Mutating a nanobody against bacterial peptide deformylase

The target was a bacterial peptide deformylase, or a portion of one: MYLIHRPSERYPQAPEMDPTLMINPSFEPLSETQEKDWEGCLSIPGIRAKVPRYTQIKVSYTDTLGKLVEQTLDGFVARVFQHEYDHLDGLVYLDRVENNRDIISEQEFAKE

The starting binder was a nanobody of 112 residues: EVQLVESGGGLVQAGGSLRLSCVASGITLGNSYQAWYRQPPGNERDWVATIYNGYPGEADSVKGRFTVSRDNAKNTLYLQMNSLEPEDTATYYCWDLRNGIWGQGTLVTVSS

The site on the target was largely hydrophobic. It included a loop from Ser43 to Gly46, the strand residue Ile47, a helical Leu94 and a strand from Ile103 to Ser105. Gly90, Val92, Val97 and Asn100 lay in loops, and Gln107 in a helix. The nanobody met this surface with Tyr33 of CDR1, Thr50, Tyr52, Asn53 and Tyr55 of CDR2, Leu97 of CDR3, and the framework residues Trp47 and Lys63. Numbering runs sequentially along each chain, without an antibody scheme.

All structures and binding effects here were computed, not measured. In each round, a script mutated the best design so far, called the baseline.

Round 1 tried P56R, and the complex was predicted to form about as readily as before. The binder's Pro56, in CDR2, only grazed the target's Ser105, and arginine did the same. The added length and charge seemed to find no partner, and proline stayed.

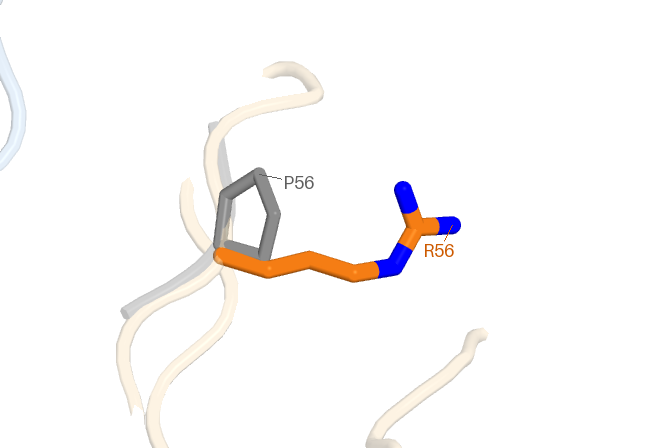
P56R, with the old side chain in gray and the new one in orange; target residues, blue in these close-ups, are too distant to be drawn here. Dashes in these pictures mark polar contacts in a single prediction; the description keeps to bonds found in a majority of the models.

In round 2, the Y52F variant looked like a better binder than the baseline in the model. The binder's Tyr52 had rested against the target's Ile47, Leu94 and Ile103, and phenylalanine kept the latter two. The tyrosine hydroxyl had no hydrogen bond to the target, so removing it may have spared the cost of burying a polar group among hydrocarbon side chains. Y52F joined the baseline.

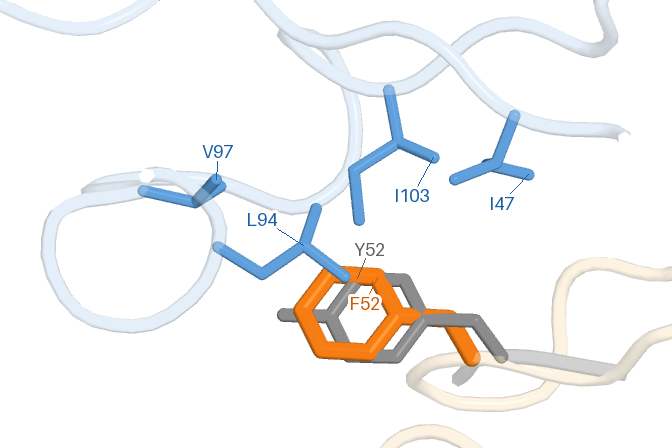
Y52F beside the target's Ile47, Leu94, Val97 and Ile103.

Round 3 assessed G100R, whose predicted binding was on par with the baseline's. The binder's Gly100, in CDR3, had no lasting contact with the target. Arginine reached Gly90 and Val92 there but only brushed them, apparently too lightly to matter. It was not adopted in this round.

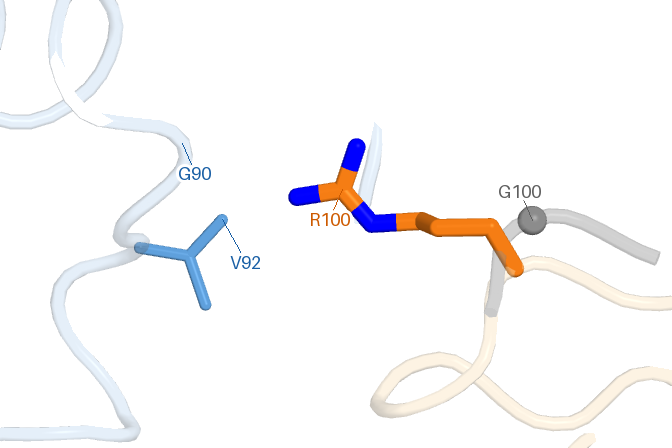
G100R with the target's Gly90 and Val92.

Y33F + N53Y, in round 4, was predicted to leave the nanobody far less able to bind, and no reliable pose emerged. The binder's Tyr33 had packed against the target's Ile44, Ile47 and Leu94 and hydrogen-bonded to the Pro45 backbone. Its Asn53 had bonded to the target's Asn100 and touched Ile103. Phenylalanine lacks the hydroxyl for the first bond, and tyrosine could have disturbed the second, so this round alone could not assign the loss. The pair was dropped.

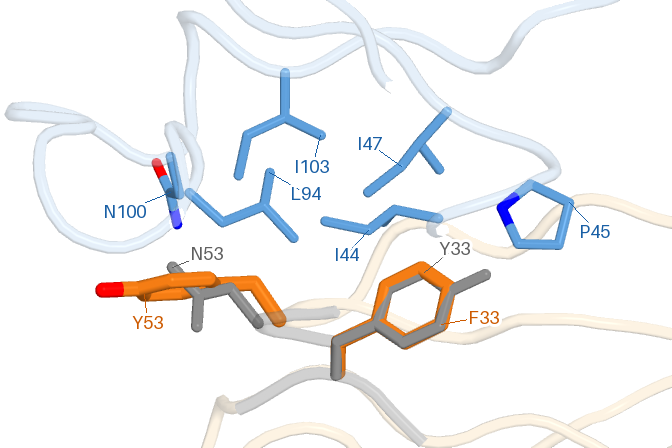
Y33F + N53Y with the target's Ile44, Pro45, Ile47, Leu94, Asn100 and Ile103.

For round 5's Y33D + P56Y, we'd expect far weaker binding than the baseline's. The model could not place this variant with confidence. Aspartate put a short, charged side chain where the binder's ring had covered hydrophobic residues. That seemed the likelier culprit, since position 56 had hardly met the target, but the mutations were not separated. Neither was kept.

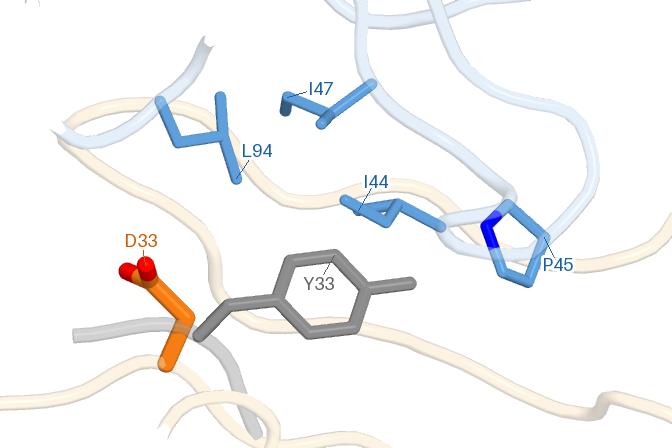
Y33D laid onto the earlier design's pose, with the target's Ile44, Pro45, Ile47 and Leu94.

Round 6 brought Y33R + F52L, and the computed call was much weaker binding, with no trustworthy pose. Both binder rings that had leaned on the target's Leu94 were gone, one replaced by a flexible cation and the other by a smaller aliphatic group. Either could have spoiled the packing, and the baseline stood.

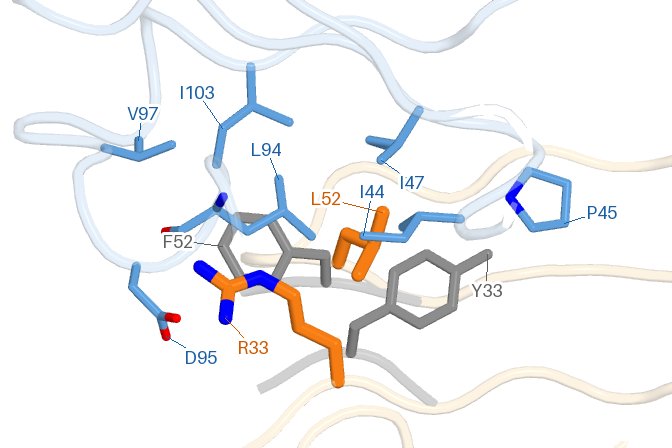
Y33R + F52L laid onto the earlier design's pose, with target residues including Ile44, Pro45, Leu94 and Ile103.

With Y33V + T50V in round 7, the complex was predicted to form far less readily. The binder's Tyr33 and Thr50 had each hydrogen-bonded to the backbone of the target's Pro45, which a valine side chain cannot do. No dependable pose was found, perhaps because greasy replacements left that backbone without partners, though the lost ring could also have mattered. Both mutations were discarded.

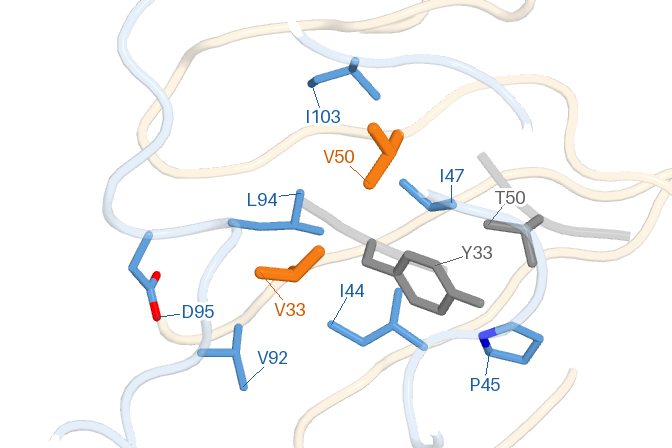
Y33V + T50V with target residues including Ile44, Pro45, Ile47 and Leu94.

Round 8's L97F variant came out of the modelling as a worse binder than the baseline. The binder's Leu97 had packed against the target's Ile44, and phenylalanine kept that contact while adding Val92. The contacts did not explain the decline, although a rigid ring may have fitted less comfortably. Leucine was retained.

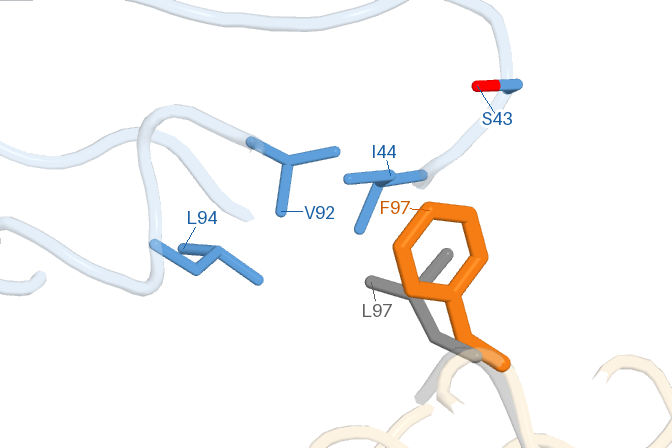
L97F with the target's Ser43, Ile44, Val92 and Leu94.

Round 9 examined F52I + Y55I, whose computed binding was far weaker than the baseline's. The nanobody took a different pose. Its Ile52 kept the target's Leu94 but lost Ile103. Its Tyr55 had by then lain along Ile103, Ile104 and Ser105, whereas Ile55 touched Asn100 instead. Both positions had let go of the target's strand, though which mutation caused the shift was unclear. The pair was set aside.

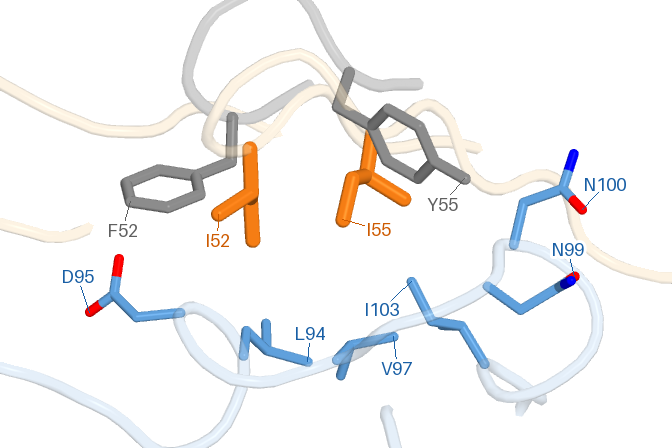
F52I + Y55I, with the old binder laid onto the new pose and target residues including Leu94, Asn100 and Ile103.

F52M, in round 10, was expected to leave the nanobody much less able to bind. Methionine is hydrophobic too, yet the model found no convincing pose. This single mutation suggested that the target's Leu94 and Ile103 favored a flat, rigid ring, consistent with the leucine and isoleucine variants. The binder kept Phe52.

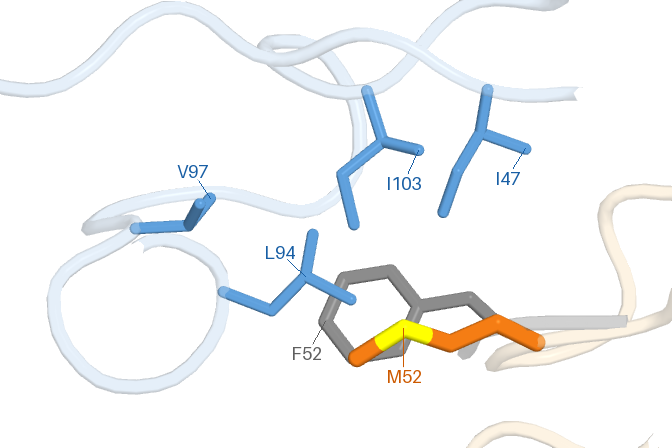
F52M with the target's Ile47, Leu94, Val97 and Ile103.

For Y55A in round 11, we'd expect binding on par with the baseline's. Alanine kept the target's Ile103 while giving up Ile104 and Ser105. Losing a whole ring at no evident cost suggested that the binder's Tyr55 had contributed little overall. The baseline did not change.

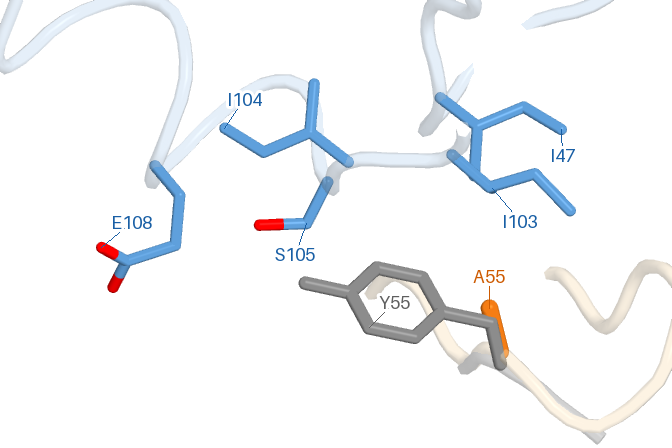
Y55A with the target's Ile47, Ile103, Ile104, Ser105 and Glu108.

Round 12 tried Y55V, and the prediction was improved binding. Valine packed against the target's Ile103 and Ile104, losing only tyrosine's contact with Ser105. A compact, branched side chain may have suited this strand, covering more than alanine without the bulk of tyrosine. Y55V was carried forward alongside Y52F.

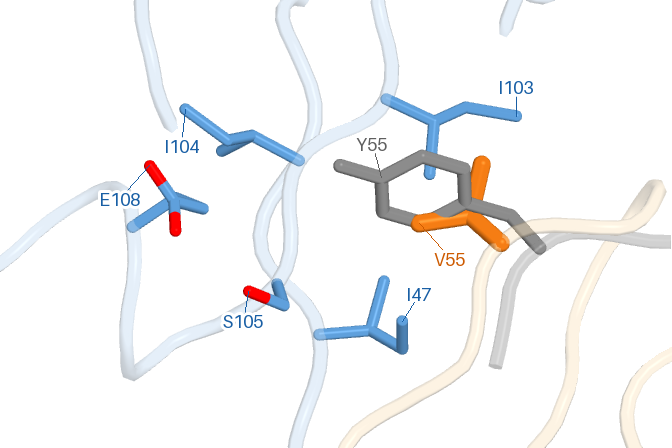
Y55V with the target's Ile47, Ile103, Ile104, Ser105 and Glu108.

When G57K + L97F was introduced in round 13, the modelled complex formed far less readily and had no reliable pose. The binder's Gly57 had just skimmed the target's Gly46, and its Leu97 had met Ile44. L97F alone had cost less on the previous baseline, so lysine probably added to the damage, perhaps by crowding the target's loop or restricting the CDR2 backbone. Neither was kept.

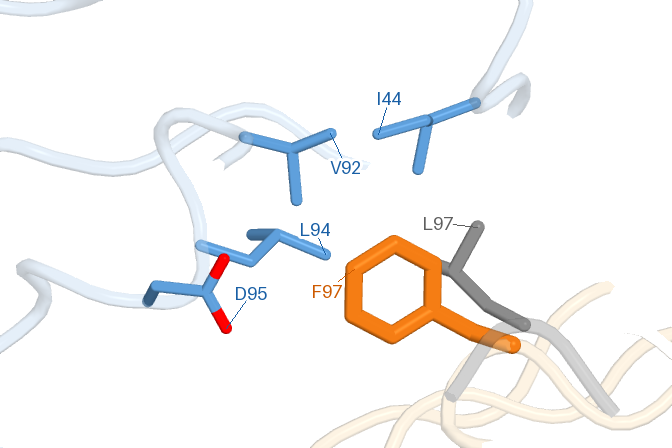
L97F laid onto the earlier design's pose, with the target's Ile44, Val92, Leu94 and Asp95.

The V55F + L97D variant of round 14 looked, in prediction, like a far worse binder, and could not be confidently positioned. It restored bulk beside the target's Ile103 and Ile104 and put a charge where leucine had met Ile44. Since the binder had tolerated a ring at position 55 before, aspartate was the stronger suspect, though it was not tested alone. The baseline held.

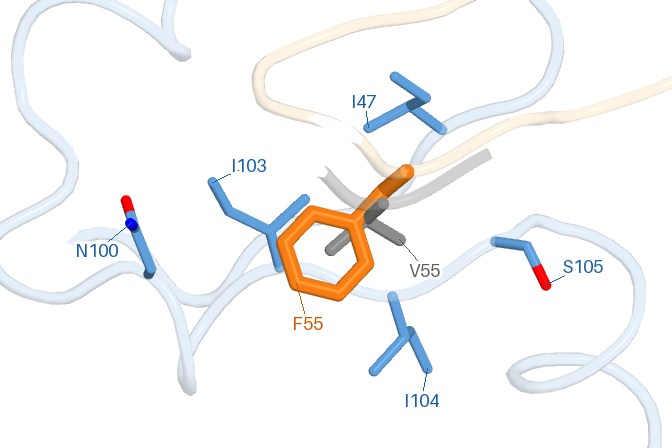
V55F with the target's Ile47, Asn100, Ile103, Ile104 and Ser105.

Round 15 assessed N53Y + G100R, and its predicted binding was stronger than the baseline's. The binder's Tyr53 gave up asparagine's hydrogen bond to the target's Asn100 but still packed against that residue and Ile103, plausibly with a broader surface. Its Arg100 bonded to the backbone of the target's Gly90, where glycine had made no steady contact. Both were kept, with the credit undivided. That Tyr53 was accepted here also pointed to Y33F as the likelier problem in round 4.

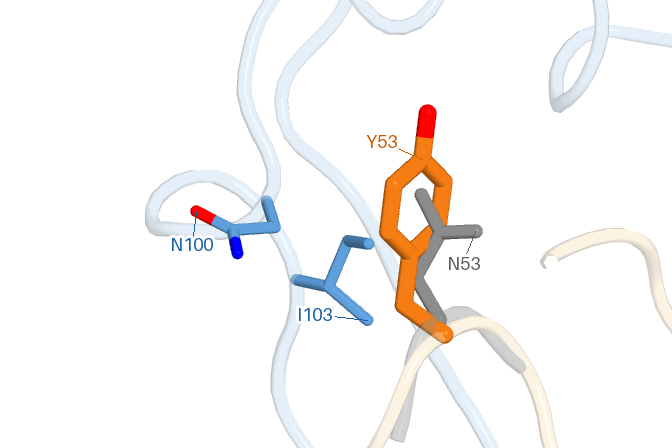
N53Y with the target's Asn100 and Ile103.

In round 16, Y33G was predicted to leave the nanobody far less able to bind, with no credible pose. Glycine removed both the packing against the target's Ile44, Ile47 and Leu94 and the bond to Pro45. Because it came alone, this was the clearest evidence that the modelled interface depended on the binder's Tyr33, which stayed.

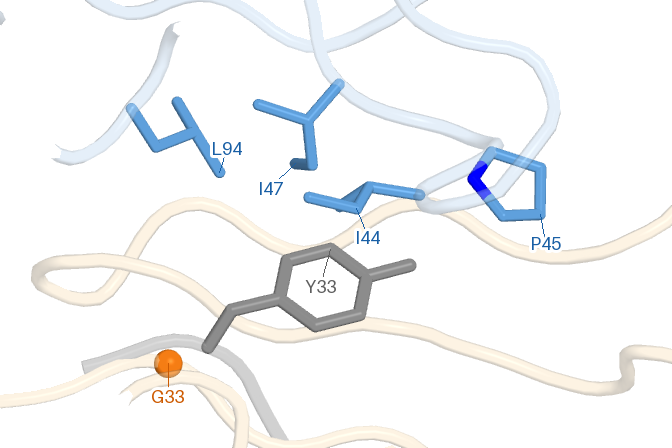
Y33G with the target's Ile44, Pro45, Ile47 and Leu94.

For round 17's E58K, we'd expect about the same binding as the baseline's. This CDR2 position hydrogen-bonded to the target's Gln107 through its own backbone, both before and after. That probably explained why reversing the side chain's charge mattered so little. Glutamate remained.

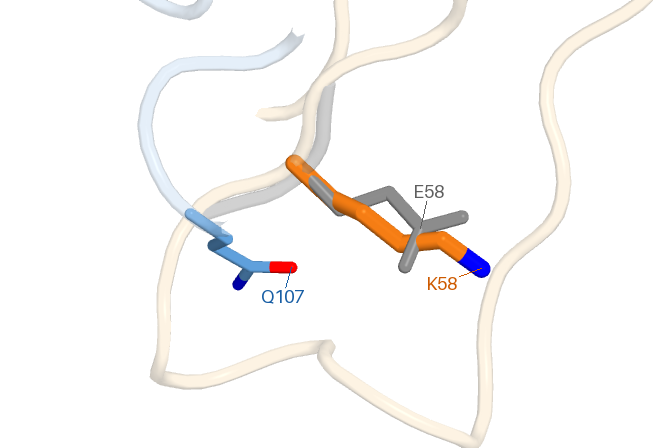
E58K with the target's Gln107.

Round 18 made R100N, and the computed verdict was essentially unchanged binding. Asparagine lost the bond to the target's Gly90 and made no lasting contact of its own. Together with round 3, this suggested that the binder's Arg100 added little and that Tyr53 supplied more of round 15's gain. Arginine stayed in the baseline.

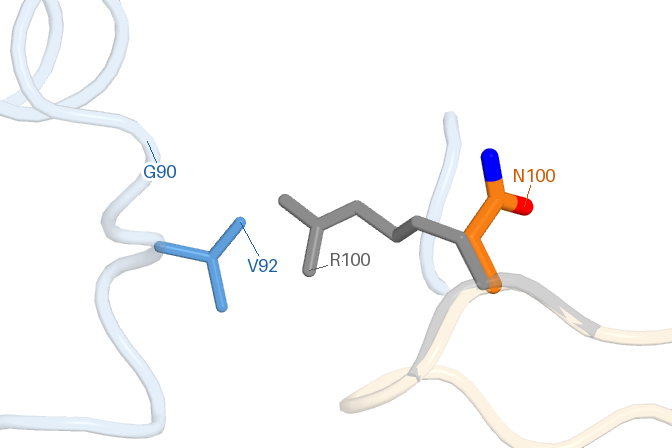
R100N with the target's Gly90 and Val92.

The best design overall came from round 15 and carried Y52F + N53Y + Y55V + G100R. It was predicted to bind far better than the start, although the modelled interface earned only moderate confidence.

Its sequence was: EVQLVESGGGLVQAGGSLRLSCVASGITLGNSYQAWYRQPPGNERDWVATIFYGVPGEADSVKGRFTVSRDNAKNTLYLQMNSLEPEDTATYYCWDLRNRIWGQGTLVTVSS

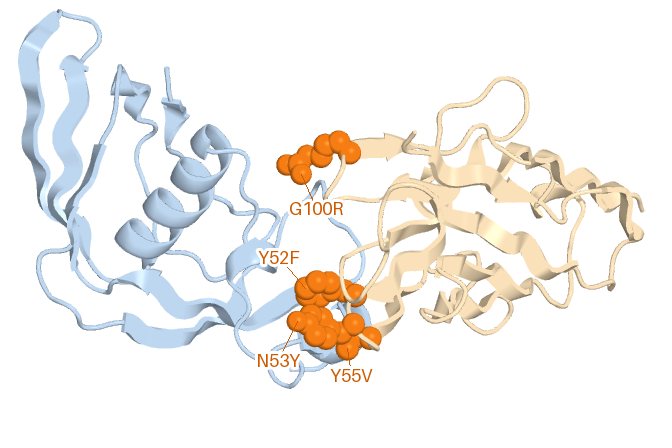
The final complex, with the target in pale blue, the binder in pale orange and the side chains that differ from the start as orange spheres.

For this target, the predictions favored hydrophobic packing anchored by hydrogen bonds to the Pro45 backbone. The binder's Tyr33 supplied both, and every variant that replaced it fared far worse. Thr50 gave a second bond to Pro45, though it was never changed alone. Against the target's hydrophobic patch and strand, the models preferred phenylalanine at binder position 52, a compact valine at 55 and probably tyrosine at 53. Leucine at 97 suited the target's Ile44. The framework's Trp47, against Pro45 and Gly46, and Lys63, against Gln107, completed the interface but went untested.

Binder positions 56, 58 and 100 tolerated the single mutations tried there. The predictions argued against losing the ring at 33 or 52 and against a ring at 97. Less firmly, since the evidence came from paired mutations, they also disfavored lysine at 57 and charged side chains facing the target's Ile44 and Leu94.